Student: A phenylalanine on one of the target's strands stands out at this site, an aromatic ring in contact with several binder side chains. The target is a bacterial multi-ubiquitin domain-containing protein, or possibly one domain of it: MSPEDKPSKPEKPDNPSRYEIIVNGQVQEVPSATVTFEQIVALAFPEHSSNTDLTFVITYRKAHSPKEGSLAEGGSVEVKHRGTIINVTFTRRS

The starting design is a 65-residue minibinder: MTEEEERIYQELKRRLERAMDIYTYKAGGDSDKDLDSADAKSALRDYRKANQKLNDFLEELLKRS

How do the two fit together?

Tutor: That ring is the target's Phe90, and the end of the binder's second helix lies against it. Earlier turns of that helix cross the target's Ile22, Asn24 and Gly25. The first helix meets the target's Arg61, Ile85 and Asn87, while the acidic loop between the helices faces its Lys62, Lys80 and Arg82. Every structure and outcome here is computed, with no experiment behind it. We compare each variant with the reference, meaning the best design so far.

Student: Is there any binding benefit from Asn51→Ser in the binder?

Tutor: Yes, a predicted benefit. In the second helix, Asn51 packs against the target's Asn24 and hydrogen-bonds to it. Serine keeps the packing without that bond, and the binder's Arg48 also loses its hydrogen bond to the backbone of target Gly25. Lost bonds don't explain a gain, but a smaller side chain may let the helix settle more comfortably. This variant becomes the reference.

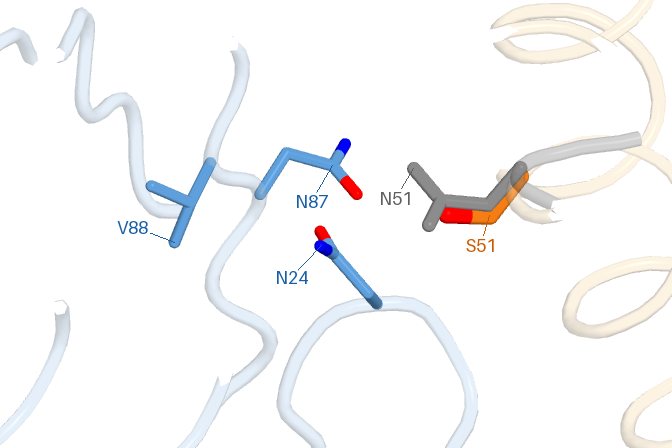
Asn51→Ser, with the old side chain in gray, the new one in orange, and the target's Asn24, Asn87 and Val88 in blue. These views use one predicted model apiece and draw its polar contacts as dashes; some don't hold up in repeat predictions, and the text doesn't count them.

Student: Suppose Tyr47→Gln were introduced. What would happen to binding?

Tutor: The prediction is that it would weaken. Tyr47, one turn earlier in the same helix, spreads across the target's Ile22, Asn24, Gly25, Ile85 and Asn87, and hydrogen-bonds to Asn87. Glutamine only grazes Gly25 and Ile85. The first helix picks up some contacts, but they apparently cannot replace a broad ring covering this partly hydrophobic patch. Tyrosine stays.

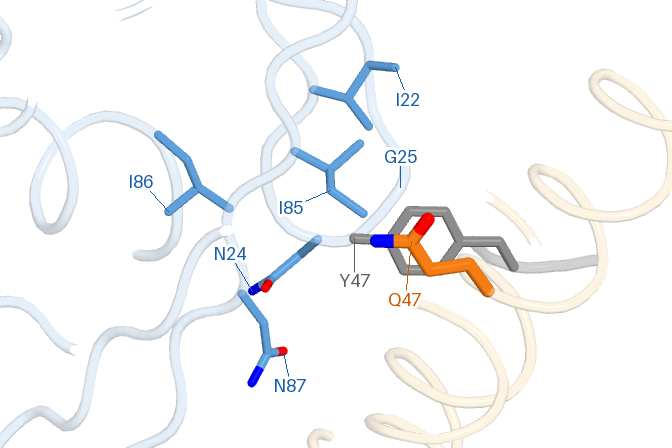
Tyr47→Gln, shown with the target's Ile22, Asn24, Gly25, Ile85 and Asn87.

Student: True or false: Asn in place of the binder's Asp32, Asp32→Asn, makes it a weaker binder.

Tutor: False; its predicted binding barely shifts. This loop aspartate forms salt bridges with the target's Lys62 and Lys80. Asparagine instead hydrogen-bonds to Lys62 and to the backbone of Arg82, while the binder's Thr24 and Gly29 gain contacts with Lys62. Neutral interactions seem able to stand in for the charged ones, and the reference is unchanged.

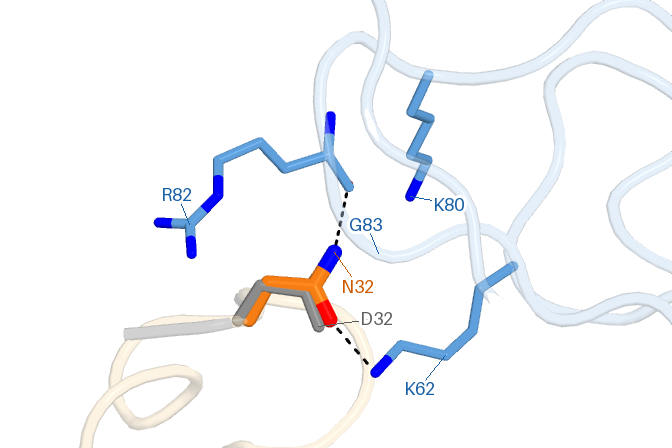
Asp32→Asn, shown with the target's Lys62, Lys80, Arg82 and Gly83.

Student: Predict the outcome of Leu62→Tyr on complex formation.

Tutor: It is predicted to leave complex formation essentially unaffected. Near the end of the second helix, Leu62 rests on the target's Leu54, Phe90 and Arg92, and its backbone hydrogen-bonds to Arg92. Tyrosine retains the Leu54 and Arg92 contacts, gives up Phe90, and adds a hydrogen bond to the target's own Asn51. That looks like an even trade, so leucine remains.

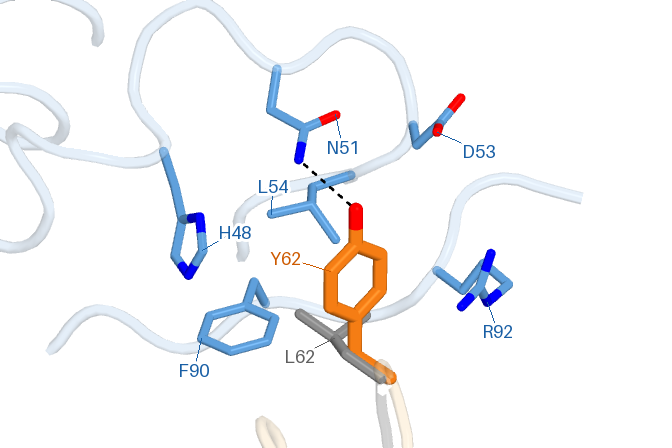
Leu62→Tyr, shown with target residues including Asn51, Leu54, Phe90 and Arg92.

Student: Weaker or stronger: the binder with Ser51→Leu?

Tutor: Much weaker, by prediction. Leucine touches the target's Asn24 just as serine does, and the binder's Arg48 even recovers its bond to the target's Gly25 backbone. However, the binder's Tyr47 loses its packing on target Ile22 and Asn24. I infer that a bulky, nonpolar side chain fits poorly against this polar loop and disturbs the neighboring ring. We keep serine.

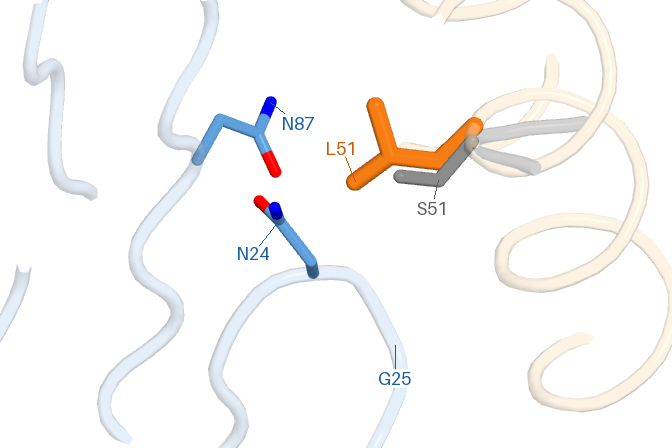
Ser51→Leu, shown with the target's Asn24, Gly25 and Asn87.

Student: Does Leu44→Ala bring any binding benefit?

Tutor: No benefit and no harm are predicted. Leu44, in the second helix, lies against the target's Ile22 and Gly25, whereas alanine only brushes Gly25. Elsewhere, the backbone of binder Gly29 gains a hydrogen bond to target Lys62. Either the leucine contributes little or that bond makes up for it. The reference keeps Leu44.

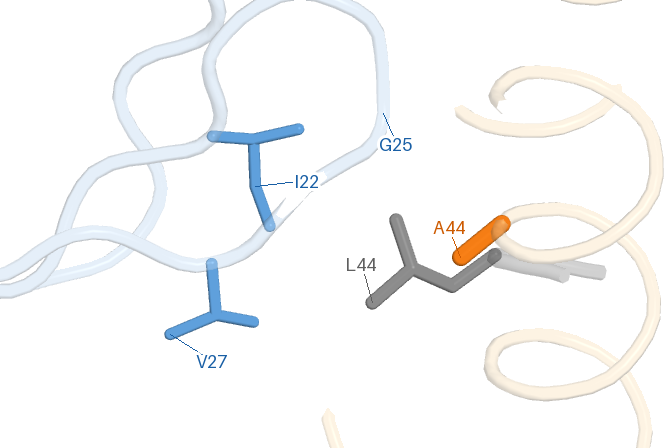
Leu44→Ala, shown with the target's Ile22, Gly25 and Val27.

Student: Suppose the binder carried Asp32→Trp/Tyr47→Phe. What would happen?

Tutor: Probably little change in predicted binding. Tryptophan gives up the salt bridges to the target's Lys62 and Lys80 and makes only a glancing contact with Arg82. Phenylalanine loses the contact and hydrogen bond with target Asn87 but still covers Ile22, Asn24, Gly25 and Ile85. The two mutations could mask each other, though the comparison with glutamine suggests that the ring at 47 matters more than its hydroxyl. Neither is carried forward.

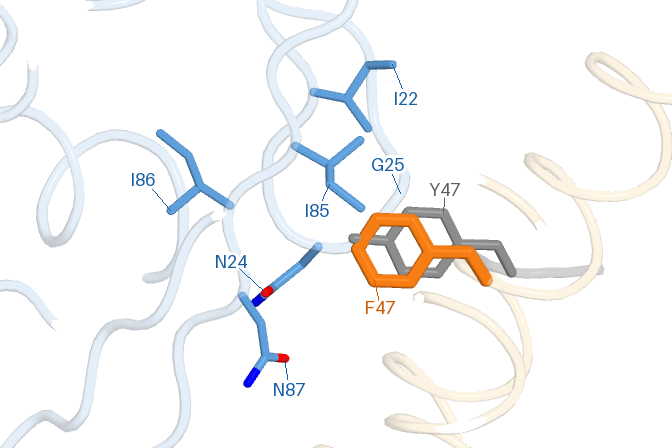
The Tyr47→Phe mutation, shown with the target's Ile22, Asn24, Gly25, Ile85 and Asn87.

Student: True or false: Tyr23→Ile weakens binding.

Tutor: True, it is predicted to become weaker. From the first helix, Tyr23 spans the target's Ile22 and Ile85, but isoleucine reaches only Ile85. The binder's Asp32 also loses both salt bridges, although its Ala27 and Tyr47 gain hydrogen bonds. Since other variants tolerate losing those bridges, the shorter reach across the hydrophobic pair is the likelier cause. Tyr23 is retained.

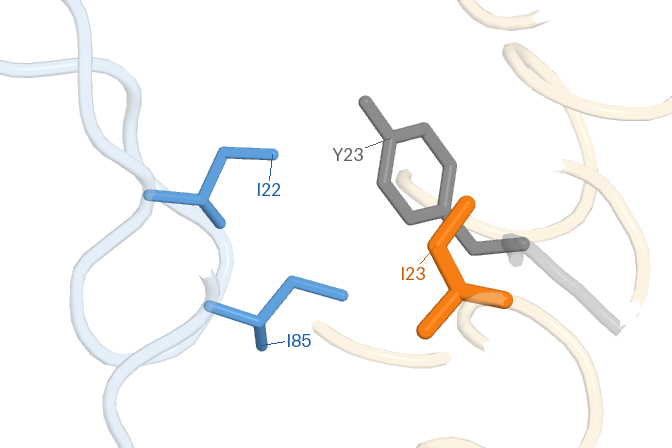
Tyr23→Ile, shown with the target's Ile22 and Ile85.

Student: What do you predict for complex formation with Asp30→Glu?

Tutor: It should be about the same, according to the prediction. In the reference, this loop aspartate only skims the target's Lys62, Lys67 and Lys80. Glutamate makes a hydrogen bond to Lys80 through its backbone, but the longer side chain finds no steady salt bridge. Having opposite charges nearby apparently isn't enough, and Asp30 stays.

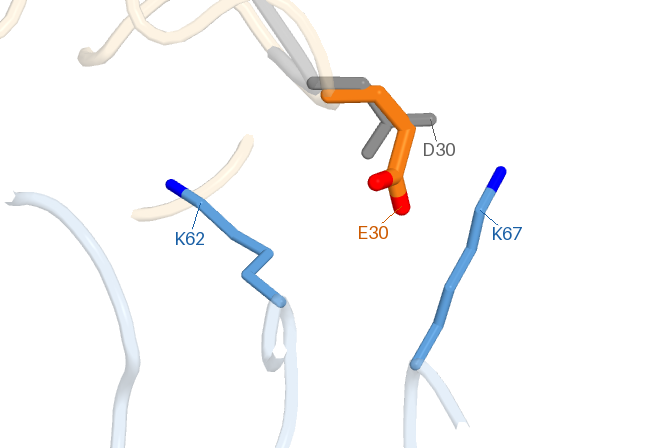
Asp30→Glu, shown with the target's Lys62 and Lys67.

Student: Is the binder weaker or stronger with Gln52→Arg?

Tutor: Neither, in the prediction. Gln52, in the second helix, has only a faint contact with the target's Gln26, and arginine has no lasting contact with the target. The binder's Arg48 regains its bond to the target's Gly25 backbone, to no evident advantage. Position 52 seems peripheral, so the reference stands.

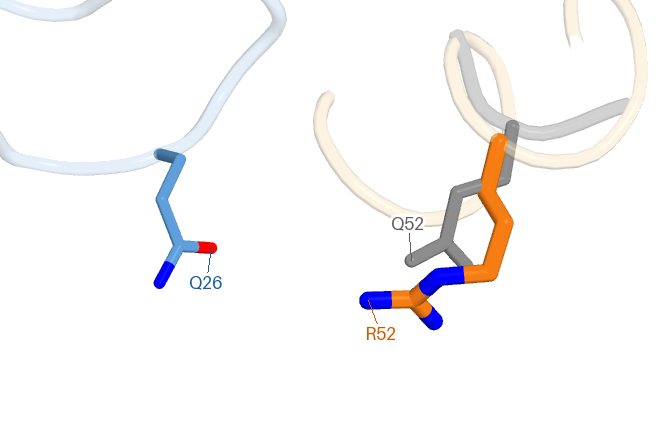
Gln52→Arg, shown with the target's Gln26.

Student: Any binding benefit from Ser51→Asn/Leu62→Asp?

Tutor: None. The pair is a predicted liability. Asparagine packs on the target's Asn24 and hydrogen-bonds to Asn87. Aspartate forms a salt bridge with target Arg92 but abandons the packing on Leu54, Phe90 and Arg92, and the binder's Ser65 loses its hydrogen bond to Arg92. A charge may be a poor substitute for that nonpolar contact. Still, asparagine at 51 already trails serine on its own, so we cannot pin the decline on aspartate. Both mutations are dropped.

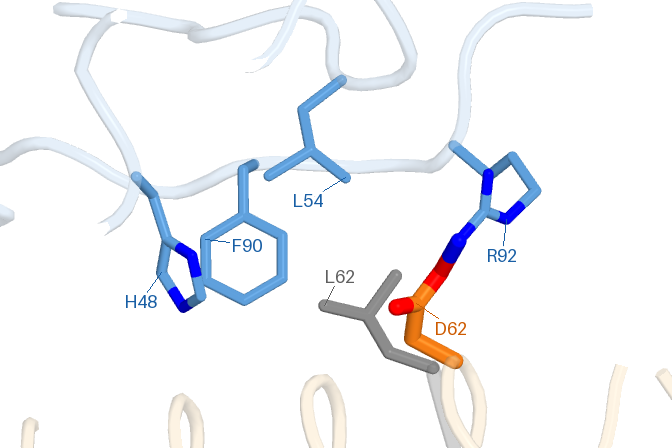
The Leu62→Asp mutation, shown with the target's His48, Leu54, Phe90 and Arg92.

Student: If Leu44→Phe were introduced, what would happen to binding?

Tutor: It would be expected to weaken. Phenylalanine holds on to the target's Ile22 but loses Gly25. The first helix gains some contacts, while the binder's Tyr23 comes off target Ile22, its Tyr47 comes off Asn24, and its Asp32 loses the bridge to Lys62. With alanine tolerated here, the likely problem is bulk: another ring may crowd the two tyrosines. Leucine stays.

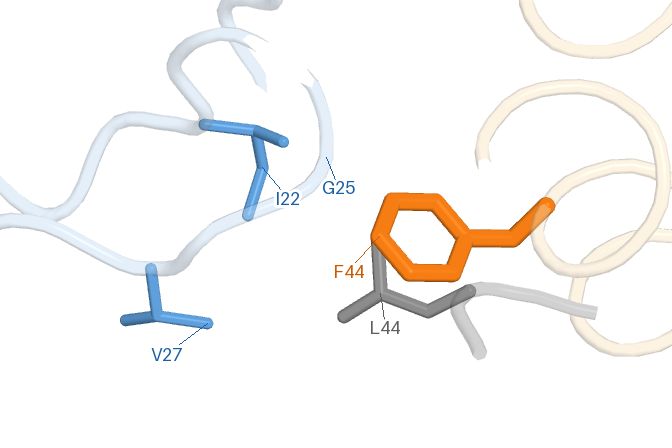
Leu44→Phe, shown with the target's Ile22, Gly25 and Val27.

Student: True or false: Met20→Glu makes this a weaker binder.

Tutor: False, it becomes a stronger binder in the prediction. Met20, in the first helix, simply leans on the target's Arg61 and Asn87. Glutamate forms a salt bridge with Arg61, hydrogen-bonds to Asn87 and packs on Ile85. Its carboxylate plausibly suits both polar partners, while its carbon stem can still rest on the isoleucine. The binder's Gly29 also gains a backbone bond to target Lys62, though its Tyr47 slips off Ile22 and Asn24. This is the new reference.

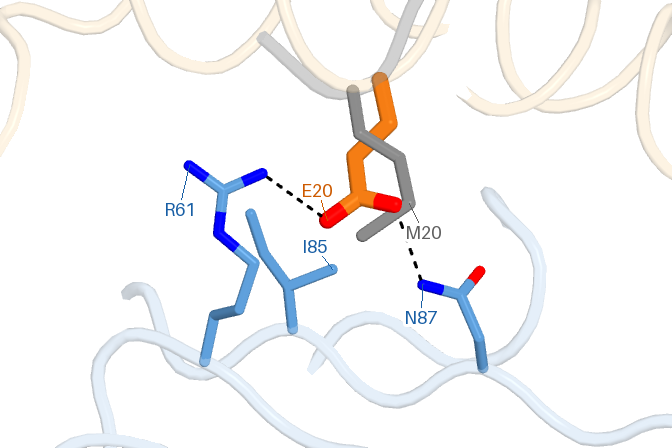
Met20→Glu, shown with the target's Arg61, Ile85 and Asn87.

Student: Predict the outcome of Asp21→Asn/Asn55→Ser on complex formation.

Tutor: Complex formation is predicted to be favored. In the first helix, position 21 trades a salt bridge with the target's Arg61 for a hydrogen bond, perhaps affordable now that binder Glu20 pairs with that arginine. In the second helix, serine at 55 touches target Phe45, as asparagine does. The binder's Ser51 gains a hydrogen bond to the backbone of target Asn24, and its Leu58 gains packing on Thr89, which suggests a closer fit along that helix. Neither mutation is tested alone, so the credit goes to the pair, and both enter the reference.

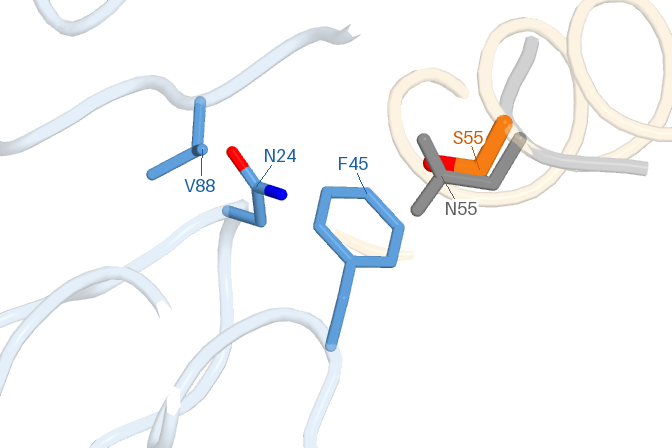
The Asn55→Ser mutation, shown with the target's Asn24, Phe45 and Val88.

Student: Weaker or stronger with Leu35→Ile?

Tutor: Neither, as modelled. At this loop position, both side chains lie against the target's Arg82, so branching seems to matter little. The binder's Asp32 loses its salt bridge to target Lys80 at no apparent cost, in keeping with the other changes at 32. Leu35 remains.

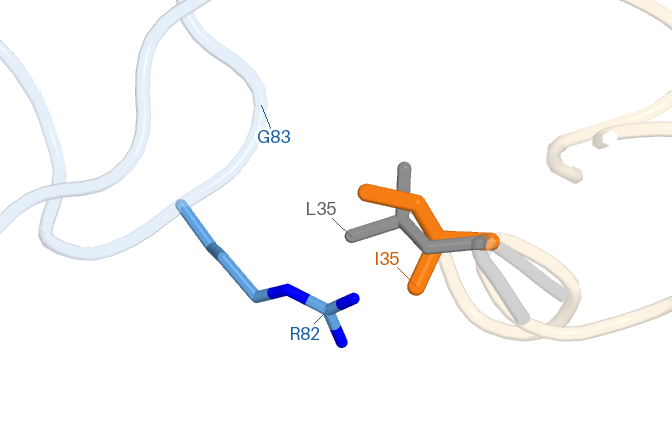
Leu35→Ile, shown with the target's Arg82 and Gly83.

Student: Is any binding benefit expected from Leu58→Lys?

Tutor: No predicted benefit, and no harm either. Leu58, in the second helix, packs on the target's Thr89 and Phe90. Lysine loses Thr89 but stays against Phe90 and hydrogen-bonds to its backbone. Its long carbon chain can probably do part of leucine's job while its tip finds a polar partner. The reference keeps leucine.

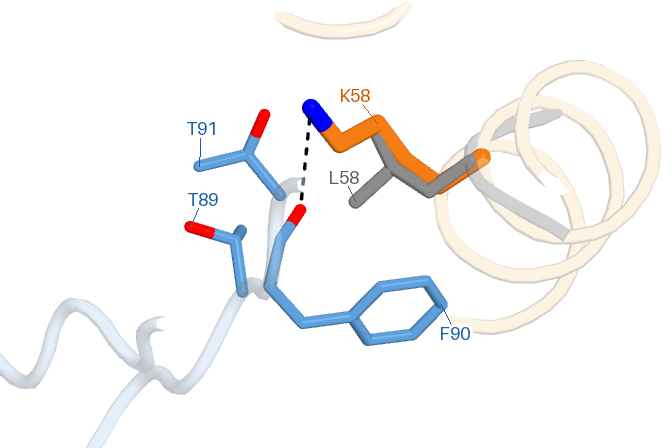
Leu58→Lys, shown with the target's Thr89, Phe90 and Thr91.

Student: Suppose we had Ser65→Gln. What would happen to binding?

Tutor: Very little change is predicted. Ser65, the binder's C-terminal residue, hydrogen-bonds to the target's Arg92, and glutamine packs against that arginine instead. Chain ends are often mobile, which may make the kind of contact unimportant. Serine stays.

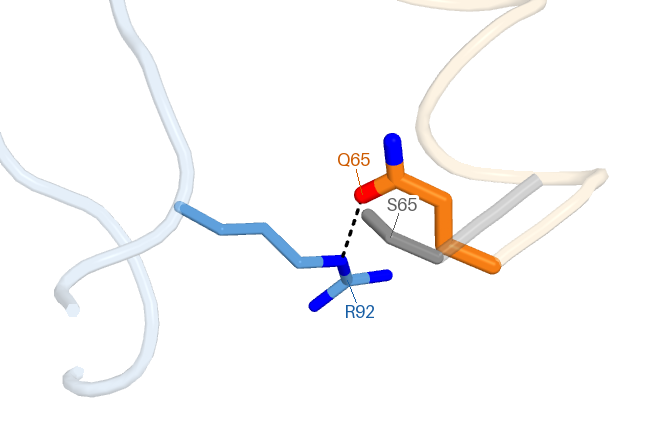
Ser65→Gln, shown with the target's Arg92.

Student: Which design comes out best overall?

Tutor: The one carrying Met20→Glu/Asp21→Asn/Asn51→Ser/Asn55→Ser. Its interface is modelled with confidence, and it is predicted to bind far better than the starting design. Its sequence is: MTEEEERIYQELKRRLERAENIYTYKAGGDSDKDLDSADAKSALRDYRKASQKLSDFLEELLKRS

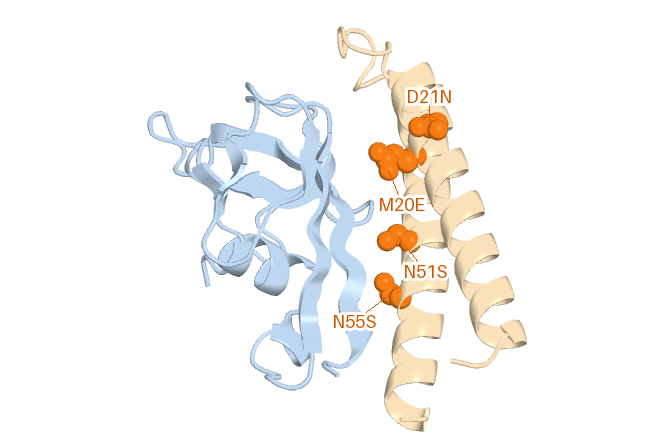
The whole final complex, with the target in pale blue, the binder in pale orange, and the side chains that differ from the start as orange spheres.

Student: So what does this target want from a binder?

Tutor: The predictions favor aromatic rings at binder positions 23 and 47, covering the target's patch around Ile22, Gly25 and Ile85. They favor glutamate at 20, where it reaches both Arg61 and Asn87 of the target, and a small serine at 51 against the target's Asn24. Asparagine at 21 and serine at 55 are favored as a pair.

Around the target's Phe90 and Leu54, binder positions 58 and 62 accept side chains with a substantial nonpolar portion. The binder's loop positions 30, 32 and 35, along with 52 and 65, tolerate the changes tried without improving.

The predictions argue against replacing either tyrosine with a smaller, nonaromatic residue, against a bulky ring at 44 and, tentatively, against aspartate at 62. Most strongly, they disfavor a large hydrophobic side chain such as leucine at 51.